Reshaping a nanobody against flagellar protein FlbD

A phenylalanine sits on a loop of flagellar protein FlbD from Chlamydiia, offering its flat, greasy ring to a binder. That protein is our target, and our binder is a nanobody of 126 residues. Every structure here is computed, and every outcome is judged from those structures rather than measured.

The target sequence: MIRLTKFTGEEFFLNPDTVKSIEDVGDTVLTLVTGERLLIQESPEKFRKMFIAYKKELYMSALVSPDVPNMMAVQAGHGESNGH

The starting nanobody: QVQLVESGGGPVEAGGSLRLSCAASGRTSSIRFMAWFRQAPGKEREFLSVLNVRLGFTSIADSVKGRFTMSRDPAKITVYLQMNGLKPEDTAVYYCAANRPGGKFDADKLSDYDDWGQGTQVTVSS

The predicted pose of the binder on its target:
């Protein structure tokens, strides 16, 4: 989940994998895979960075196992959650 | 410079309906958002609704959701507040406000609005 800001300034959480497209038409419009459209305050570039950061966090958690403390990540893209 | 003029207020009986209008004039191409607020006697100014002028997206405060609806006339910079099921506690001065492009925006923050109308009185009798 990532934290976004509605055009009103109200914060909400969105699963970014549900986003079909994002466009700057003077305002930032998300189109969800459901066809729903959302107006947000974040720029398309900020959303893109947040999405990349979300994916990186997910992959970093897959590289750290409770059974192997301090083990350095072998590669990005390993599919397990962060155990902390 | 933007000028805002509210109209459509007045006395109404409980359960009744009113439609408020806000006409914008002057440099209206600079308007990004238009909103409705109200202020009851002795109370702080309360956010009711906001509309993105270019795209028509709206949001309405939970306190009036289901009774109040905000809309626009796309042919001119005029917004409306349709008020149904009016109650004595809806008695207030109703204000139109406008925000121009710039930074972060918080719809219920009074200082984020650049222009304000004079207000129109709504009085709901029981």
């Amino acid at each position: 989940m990532i934290r976004l800001t509605k055009f009103t300034g109200e914060e909400f959480f969105l699963n970014p994998d549900t986003v079909k497209s994002i466009e700057d038409v003077g305002d930032t419009v998300l189109t969800l895979v459901t066809g729903e459209r959302l107006l947000i305050q974040e720029s398309p570039e900020k959303f893109r960075k947040m999405f990349i950061a979300y994916k990186k966090e997910l992959y970093m958690s897959a590289l750290v196992s409770p059974d192997v403390p301090n083990m350095m990540a072998v590669q990005a893209g390993h599919g397990e959650s962060n155990g902390h | 410079q933007v000028q805002l003029v509210e109209s459509g207020g007045g006395p109404v009986e409980a359960g009744g309906s009113l439609r408020l209008s806000c006409a914008a004039s002057g440099r209206t191409s600079s308007i990004r958002f238009m909103a409705w607020f109200r202020q009851a006697p002795g109370k702080e100014r309360e956010f009711l609704s906001v509309l993105n002028v270019r795209l028509g997206f709206t949001s309405i405060a939970d306190s009036v959701k289901g009774r109040f609806t905000m809309s626009r006339d796309p042919a001119k910079i005029t917004v409306y507040l349709q008020m149904n099921g009016l109650k004595p506690e809806d008695t207030a001065v109703y204000y139109c406000a406008a925000n121009r492009p710039g930074g972060k925006f918080d719809a219920d923050k009074l200082s984020d609005y650049d222009d304000w109308g004079q207000g129109t009185q709504v009085t709901v009798s029981s």

Numbering runs sequentially along each chain, not by an antibody scheme. At the start, the target's Phe7 is surrounded by Phe33 from the binder's first recognition loop, CDR1, and by Val50, Asn52 and Phe57 from CDR2. The target's Asp27 forms salt bridges with the binder's Arg32 and Arg54, while CDR3 reaches the target's Thr8 and Gln41. All substitutions are in the binder, and each variant is compared with the parent, the best design so far.

Suppose someone claims that phenylalanine 57 to tyrosine, with lysine 104 to aspartate, would impair recognition of the target. True?

Result: true, predicted recognition is impaired. Phe57 lies against the target's Phe7, Arg37, Leu38 and Leu39, while Lys104 in CDR3 only grazes its Gln41. The variant adds a hydroxyl to one and reverses the charge of the other. It cannot be placed reliably on the target, so its new contacts are unknown.

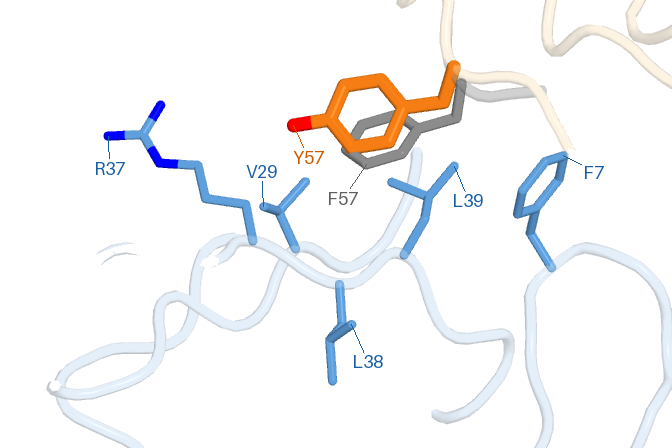
Phenylalanine 57 to tyrosine near the target's Phe7, Arg37 and Leu39, with the old side chain gray, the new one orange and target residues blue. Only one of the repeated predictions is pictured each time, with dashes for its possible hydrogen bonds; the text counts only contacts that most of the models share.

Would you keep or drop a variant with serine 59 to tyrosine and phenylalanine 105 to tyrosine?

Result: drop it; predicted binding suffers. Ser59 in CDR2 skims the target's Phe7 and Thr8, and Phe105 rests on Thr8 while making a backbone hydrogen bond to the target's Gln41. No trustworthy complex emerges. A ring at 59 may crowd the site, though the added hydroxyl at 105 could also matter.

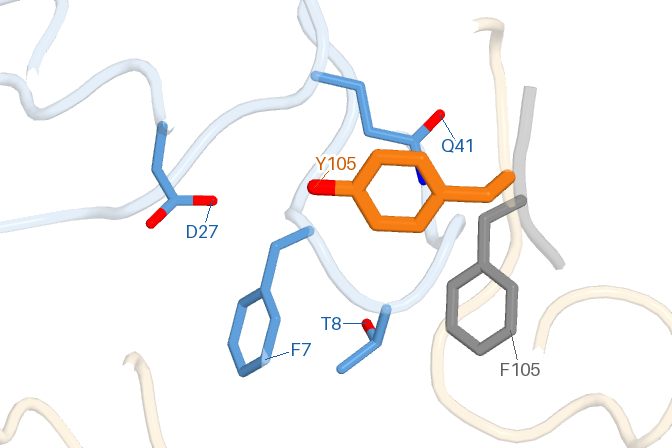
Phenylalanine 105 to tyrosine, with the target's Phe7, Thr8 and Gln41.

Is it true that leucine 55 to tyrosine, with lysine 104 to threonine, would leave binding unaffected?

Result: no, binding is predicted to drop. Leu55 in CDR2 leans on the target's Val25 and Asp27, where a long, rigid tyrosine may fit less well. Threonine also removes a positive charge near the target's Gln41. With the variant's position uncertain, neither explanation can be checked.

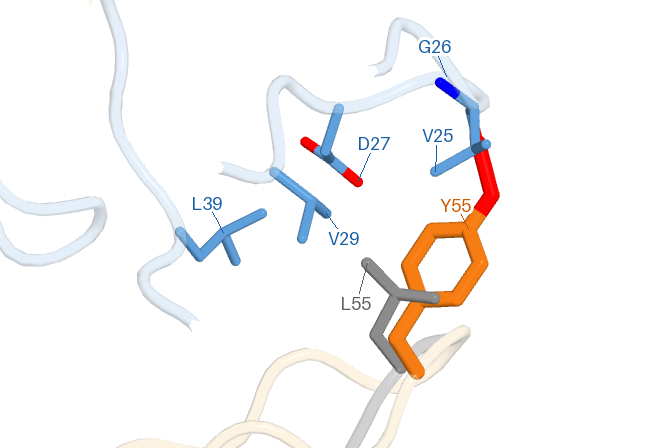
Leucine 55 to tyrosine, with the target's Val25, Asp27 and Leu39.

What is your verdict on phenylalanine 57 to tryptophan, serine 59 to valine and alanine 107 to tyrosine: help, hindrance or neither?

Result: a large predicted hindrance. In the parent, Ala107 in CDR3 nestles against the target's Thr8, and their backbones share a hydrogen bond. Such a close approach may leave little room for tyrosine. The other substitutions add bulk beside the target's Phe7, and the variant finds no convincing fit.

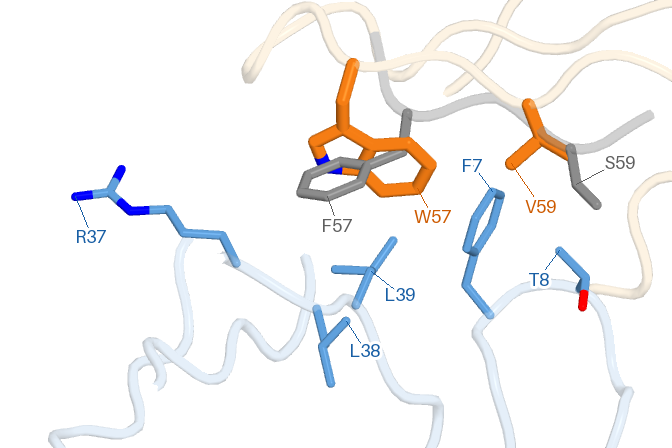
Phenylalanine 57 to tryptophan and serine 59 to valine, with the target's Phe7, Thr8 and Leu39.

Does phenylalanine 33 to tryptophan, with leucine 55 to tyrosine, weaken the interaction?

Result: yes, the predicted interaction weakens greatly. Phe33 touches the target's Phe7 and Leu55 its Val25, so both substitutions enlarge side chains that are already in contact. Crowding is plausible, but there is no dependable model of the complex to show it.

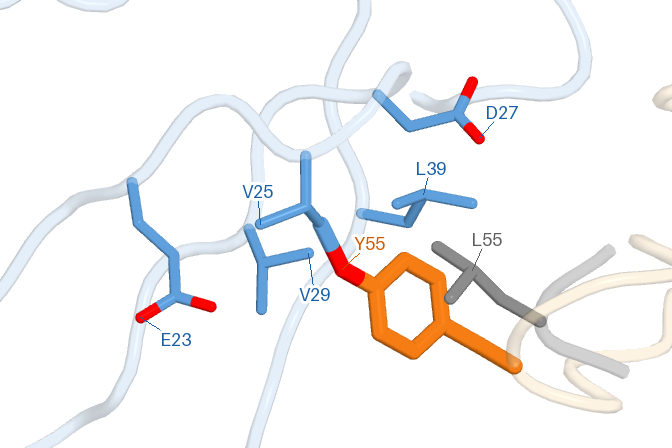
Leucine 55 to tyrosine, with the target's Glu23, Val25 and Asp27.

Phenylalanine 57 to leucine, threonine 58 to isoleucine and alanine 107 to valine would together impair recognition. True?

Result: true, predicted recognition is severely impaired, and the binding arrangement becomes unclear. Leucine stays hydrophobic but lacks the flat face that Phe57 lays across the target's Phe7 and Leu39. Valine adds a branch against the target's Thr8, and Thr58, only marginally in contact with Phe7, loses its hydroxyl. Any of these could contribute.

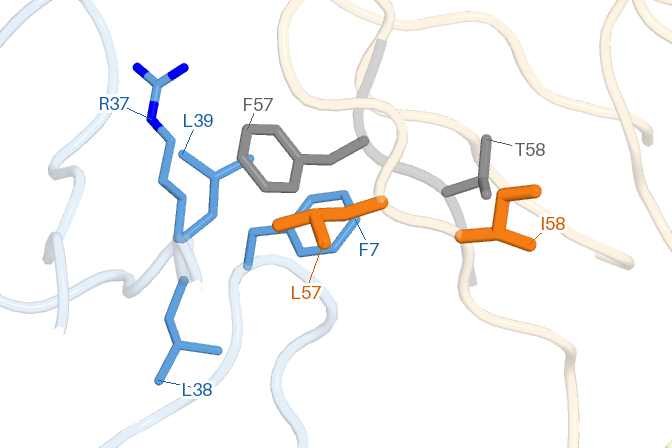
Phenylalanine 57 to leucine and threonine 58 to isoleucine, with the target's Phe7, Arg37 and Leu39.

Would you keep or drop asparagine 52 to glycine, phenylalanine 57 to serine and aspartate 106 to lysine?

Result: drop the variant; predicted binding suffers badly. Asn52 hydrogen-bonds to the target's Asp27 and, like Phe57, touches its Phe7 and Leu39. Glycine and serine probably hollow out this region, while lysine reverses a charge at the fringe of the target's Thr8 and Gly9. No reliable placement is found.

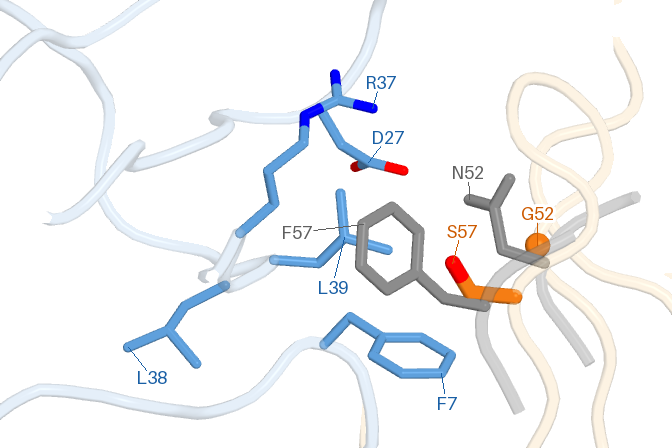
Phenylalanine 57 to serine and asparagine 52 to glycine, with the target's Phe7, Asp27 and Leu39.

Is it true that arginine 54 to asparagine, with phenylalanine 57 to tyrosine, would leave binding unaffected?

Result: yes, predicted binding is essentially unaffected, and the parent stays. Asn54 keeps arginine's hydrogen bond to the backbone of the target's Val25 and replaces the salt bridge to Asp27 with a hydrogen bond. Tyr57 retains the target's Phe7 and Leu39 but loses Arg37 and Leu38, while the binder's Leu55 gains Leu39. So this salt bridge seems dispensable, and tyrosine at 57 can be tolerated, which casts some suspicion on Asp104 in the first variant.

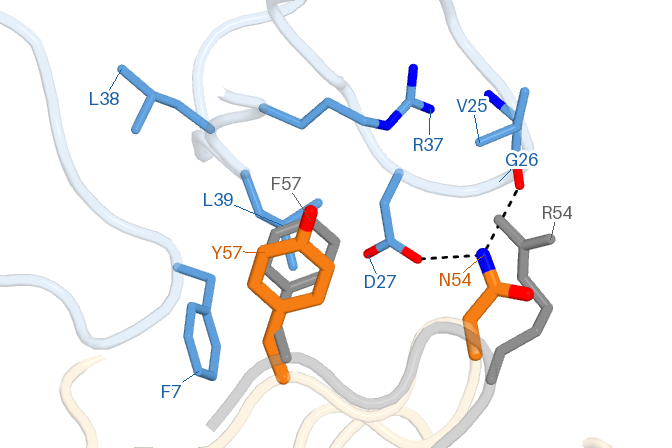
Phenylalanine 57 to tyrosine and arginine 54 to asparagine, with the target's Phe7, Val25, Asp27 and Leu39.

How would you judge asparagine 52 to histidine, with aspartate 106 to glutamine: help, hindrance or neither?

Result: a predicted help, and this variant becomes the parent. His52 preserves the hydrogen bond to the target's Asp27 and the contact with Leu39, although it lets go of Phe7. Gln106 settles against the target's Gly9, which aspartate hardly reached. The binder's Leu55 gains Leu39, and Arg54 loses its salt bridge. Histidine's ring may suit a spot that is both polar and greasy, and neutral glutamine may approach more easily than an acid, but we cannot divide the credit.

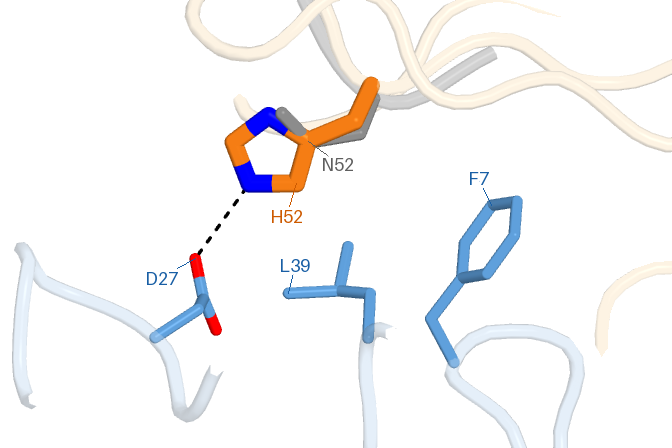
Asparagine 52 to histidine, with the target's Phe7, Asp27 and Leu39.

Does histidine 52 to arginine, with leucine 55 to phenylalanine, weaken the interaction?

Result: yes, it is predicted to weaken sharply. Arginine might seem a natural partner for the target's Asp27, but it is much longer than the histidine that fits between Asp27 and Leu39. Phenylalanine also adds bulk where Leu55 meets the target's Val25 and Leu39. The complex is too uncertain to reveal new contacts.

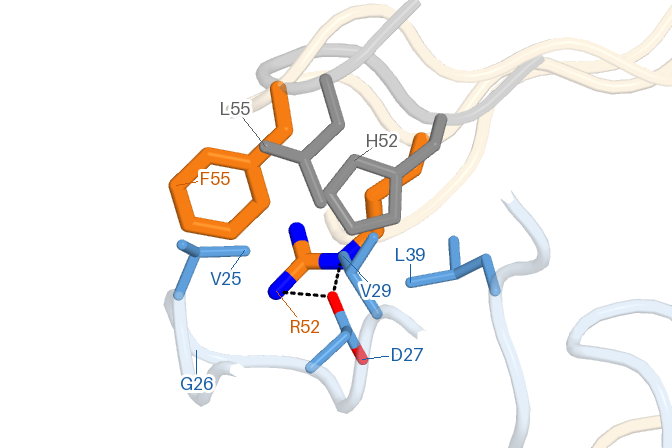
Leucine 55 to phenylalanine and histidine 52 to arginine, with the target's Val25, Asp27 and Leu39.

Phenylalanine 33 to methionine, leucine 55 to isoleucine and proline 101 to serine would together impair recognition. True?

Result: not true; predicted recognition improves greatly, and this is the new parent. Met33 still touches the target's Phe7, and Ile55 still touches its Val25 and Leu39. Position 101 in CDR3 has no lasting target contact before or after. Around them, the binder's His52 gains Phe7 and Arg54 comes to lie against Val25, while Val50 eases off Phe7. Flexible methionine and reshaped branching at 55 may let the surfaces nest better, or serine may relax CDR3; no substitution is tested alone.

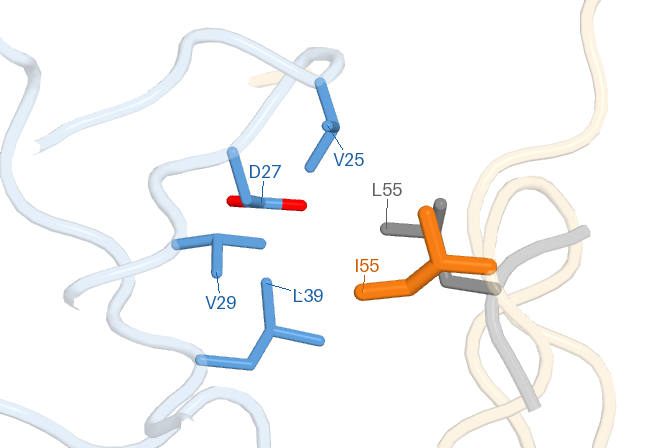
Leucine 55 to isoleucine, with the target's Val25, Val29 and Leu39.

Would you keep or drop histidine 52 to tyrosine, with serine 59 to threonine?

Result: drop it; predicted binding falls steeply. His52 now fits among the target's Phe7, Asp27 and Leu39 and hydrogen-bonds to Asp27. Tyrosine carries its polar group farther out and may overshoot, while threonine adds a methyl beside the target's Thr8. The variant has no credible placement of its own.

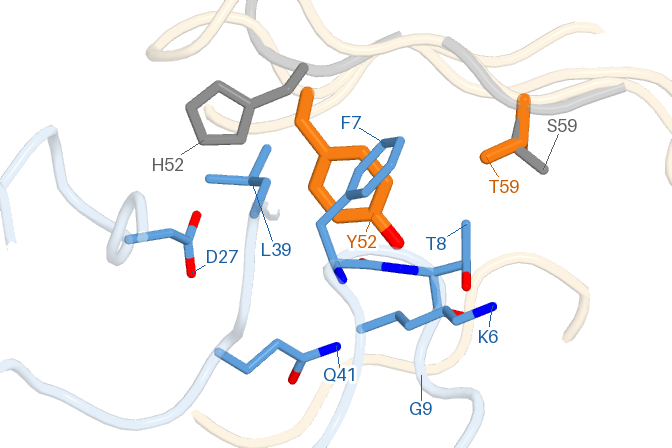
Histidine 52 to tyrosine and serine 59 to threonine, overlaid on the parent's pose, with the target's Phe7, Thr8 and Asp27.

Is it true that valine 50 to leucine, serine 59 to glycine and phenylalanine 105 to tryptophan would leave binding unaffected?

Result: no, a large drop is predicted. Val50 and Ser59 only brush the target's Phe7 and Thr8, and Phe105 bonds to its Gln41 through the backbone. Larger side chains might displace that bond, and glycine might loosen CDR2, but with the complex unresolved these remain guesses.

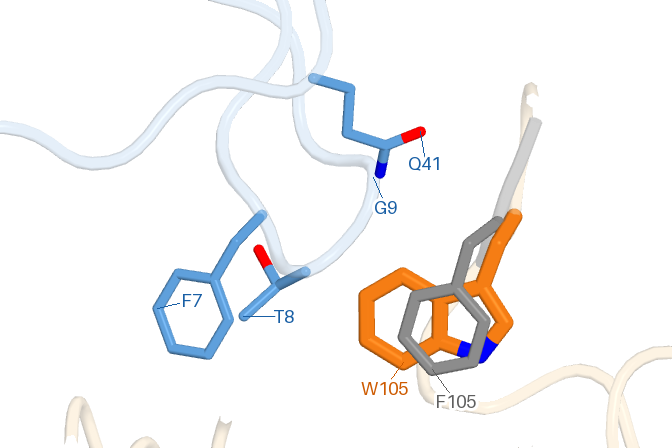
Phenylalanine 105 to tryptophan, overlaid on the parent's pose, with the target's Phe7, Thr8 and Gln41.

Your verdict on arginine 32 to leucine, with alanine 107 to leucine: help, hindrance or neither?

Result: a major predicted hindrance, with no well-defined complex. Leucine cannot replace Arg32's salt bridge to the target's Asp27. At 107, it may push apart the backbones where the binder meets the target's Thr8. Every variant enlarging Ala107 has fared badly, though always with other substitutions present.

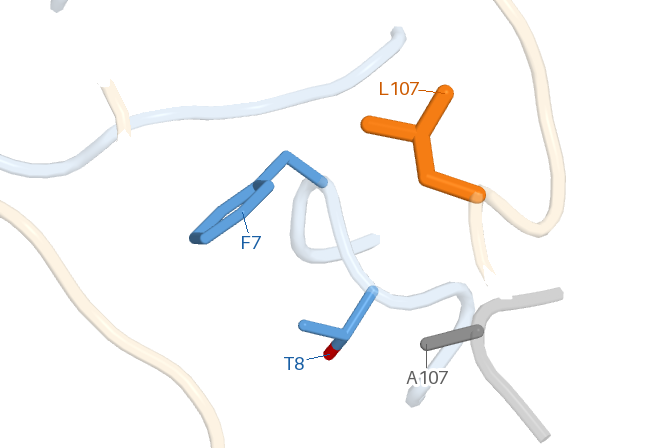
Alanine 107 to leucine, with the target's Phe7 and Thr8.

Does isoleucine 55 to phenylalanine, with serine 59 to valine, weaken the interaction?

Result: yes, the predicted interaction is far weaker. Yet Phe55 keeps the target's Val25 and Leu39 and adds Val29, and Val59 presses on Phe7 and Thr8, which serine only skimmed. The binder's Arg54 also gains a hydrogen bond to the Val25 backbone, and Phe105 gains contact with Thr8. These contacts do not explain the loss: touching more of the target need not mean fitting it better.

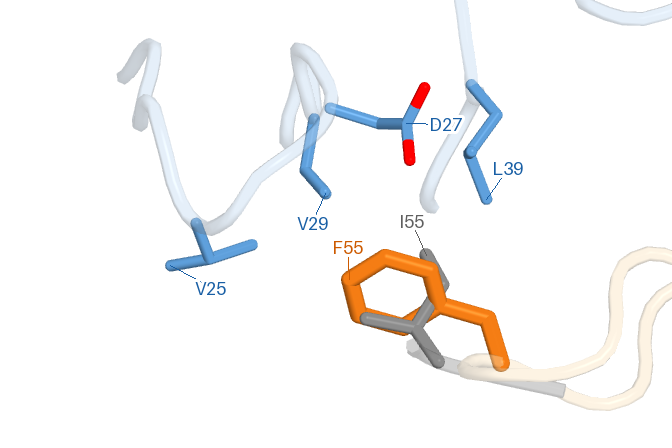
Isoleucine 55 to phenylalanine, with the target's Val25, Val29 and Leu39.

Valine 50 to tyrosine, phenylalanine 57 to tyrosine and phenylalanine 105 to valine would together impair recognition. True?

Result: true, predicted recognition is heavily impaired, and the variant's placement is doubtful. Tyrosine at 57, against the target's Phe7 and Leu39, was tolerated once. Suspicion therefore leans toward the large ring at 50, close to Phe7, or the branched valine at 105, whose backbone bonds to the target's Gln41 in the parent.

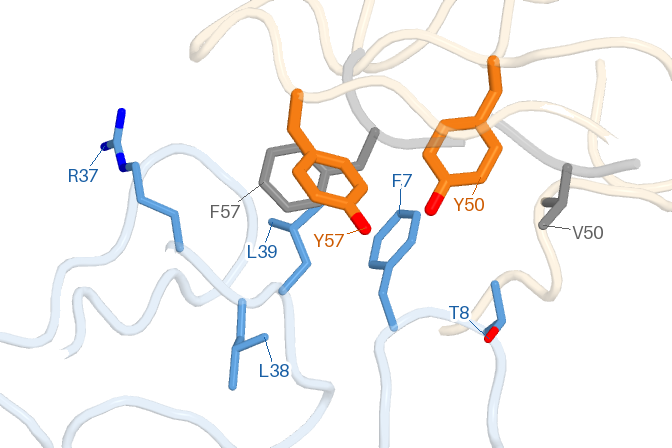
Phenylalanine 57 to tyrosine and valine 50 to tyrosine, with the target's Phe7, Thr8 and Leu39.

The best design overall carries Met33, His52, Ile55, Ser101 and Gln106. Its predicted binding is far better than the starting nanobody's, although the modelled interface is only moderately confident.

The final sequence: QVQLVESGGGPVEAGGSLRLSCAASGRTSSIRMMAWFRQAPGKEREFLSVLHVRIGFTSIADSVKGRFTMSRDPAKITVYLQMNGLKPEDTAVYYCAANRSGGKFQADKLSDYDDWGQGTQVTVSS

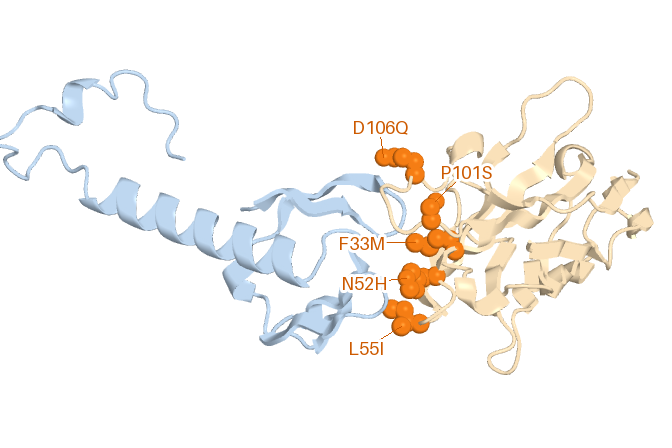
The whole final complex, with the target pale blue, the binder pale orange and the side chains that differ from the start as orange spheres.

So what does this target want? The predictions favor a snug hydrophobic cover for its Phe7 and Leu39, with flexible methionine at binder position 33, a phenylalanine ring at 57 and a compact, branched isoleucine at 55 that also meets the target's Val25, as Arg54 does. For the target's Asp27, they favor a positive charge at 32 and a modestly sized hydrogen-bonding histidine at 52. In CDR3, they favor Phe105 with its backbone bond to the target's Gln41, neutral Gln106 bonded to the backbone of Gly9, and a small Ala107 against Thr8.

They discourage aromatic rings at 55, added bulk at 33, 50, 59 or 107, longer side chains than histidine at 52, and loss of the ring at 57. Because substitutions always came in groups, each of these preferences remains an inference from combinations.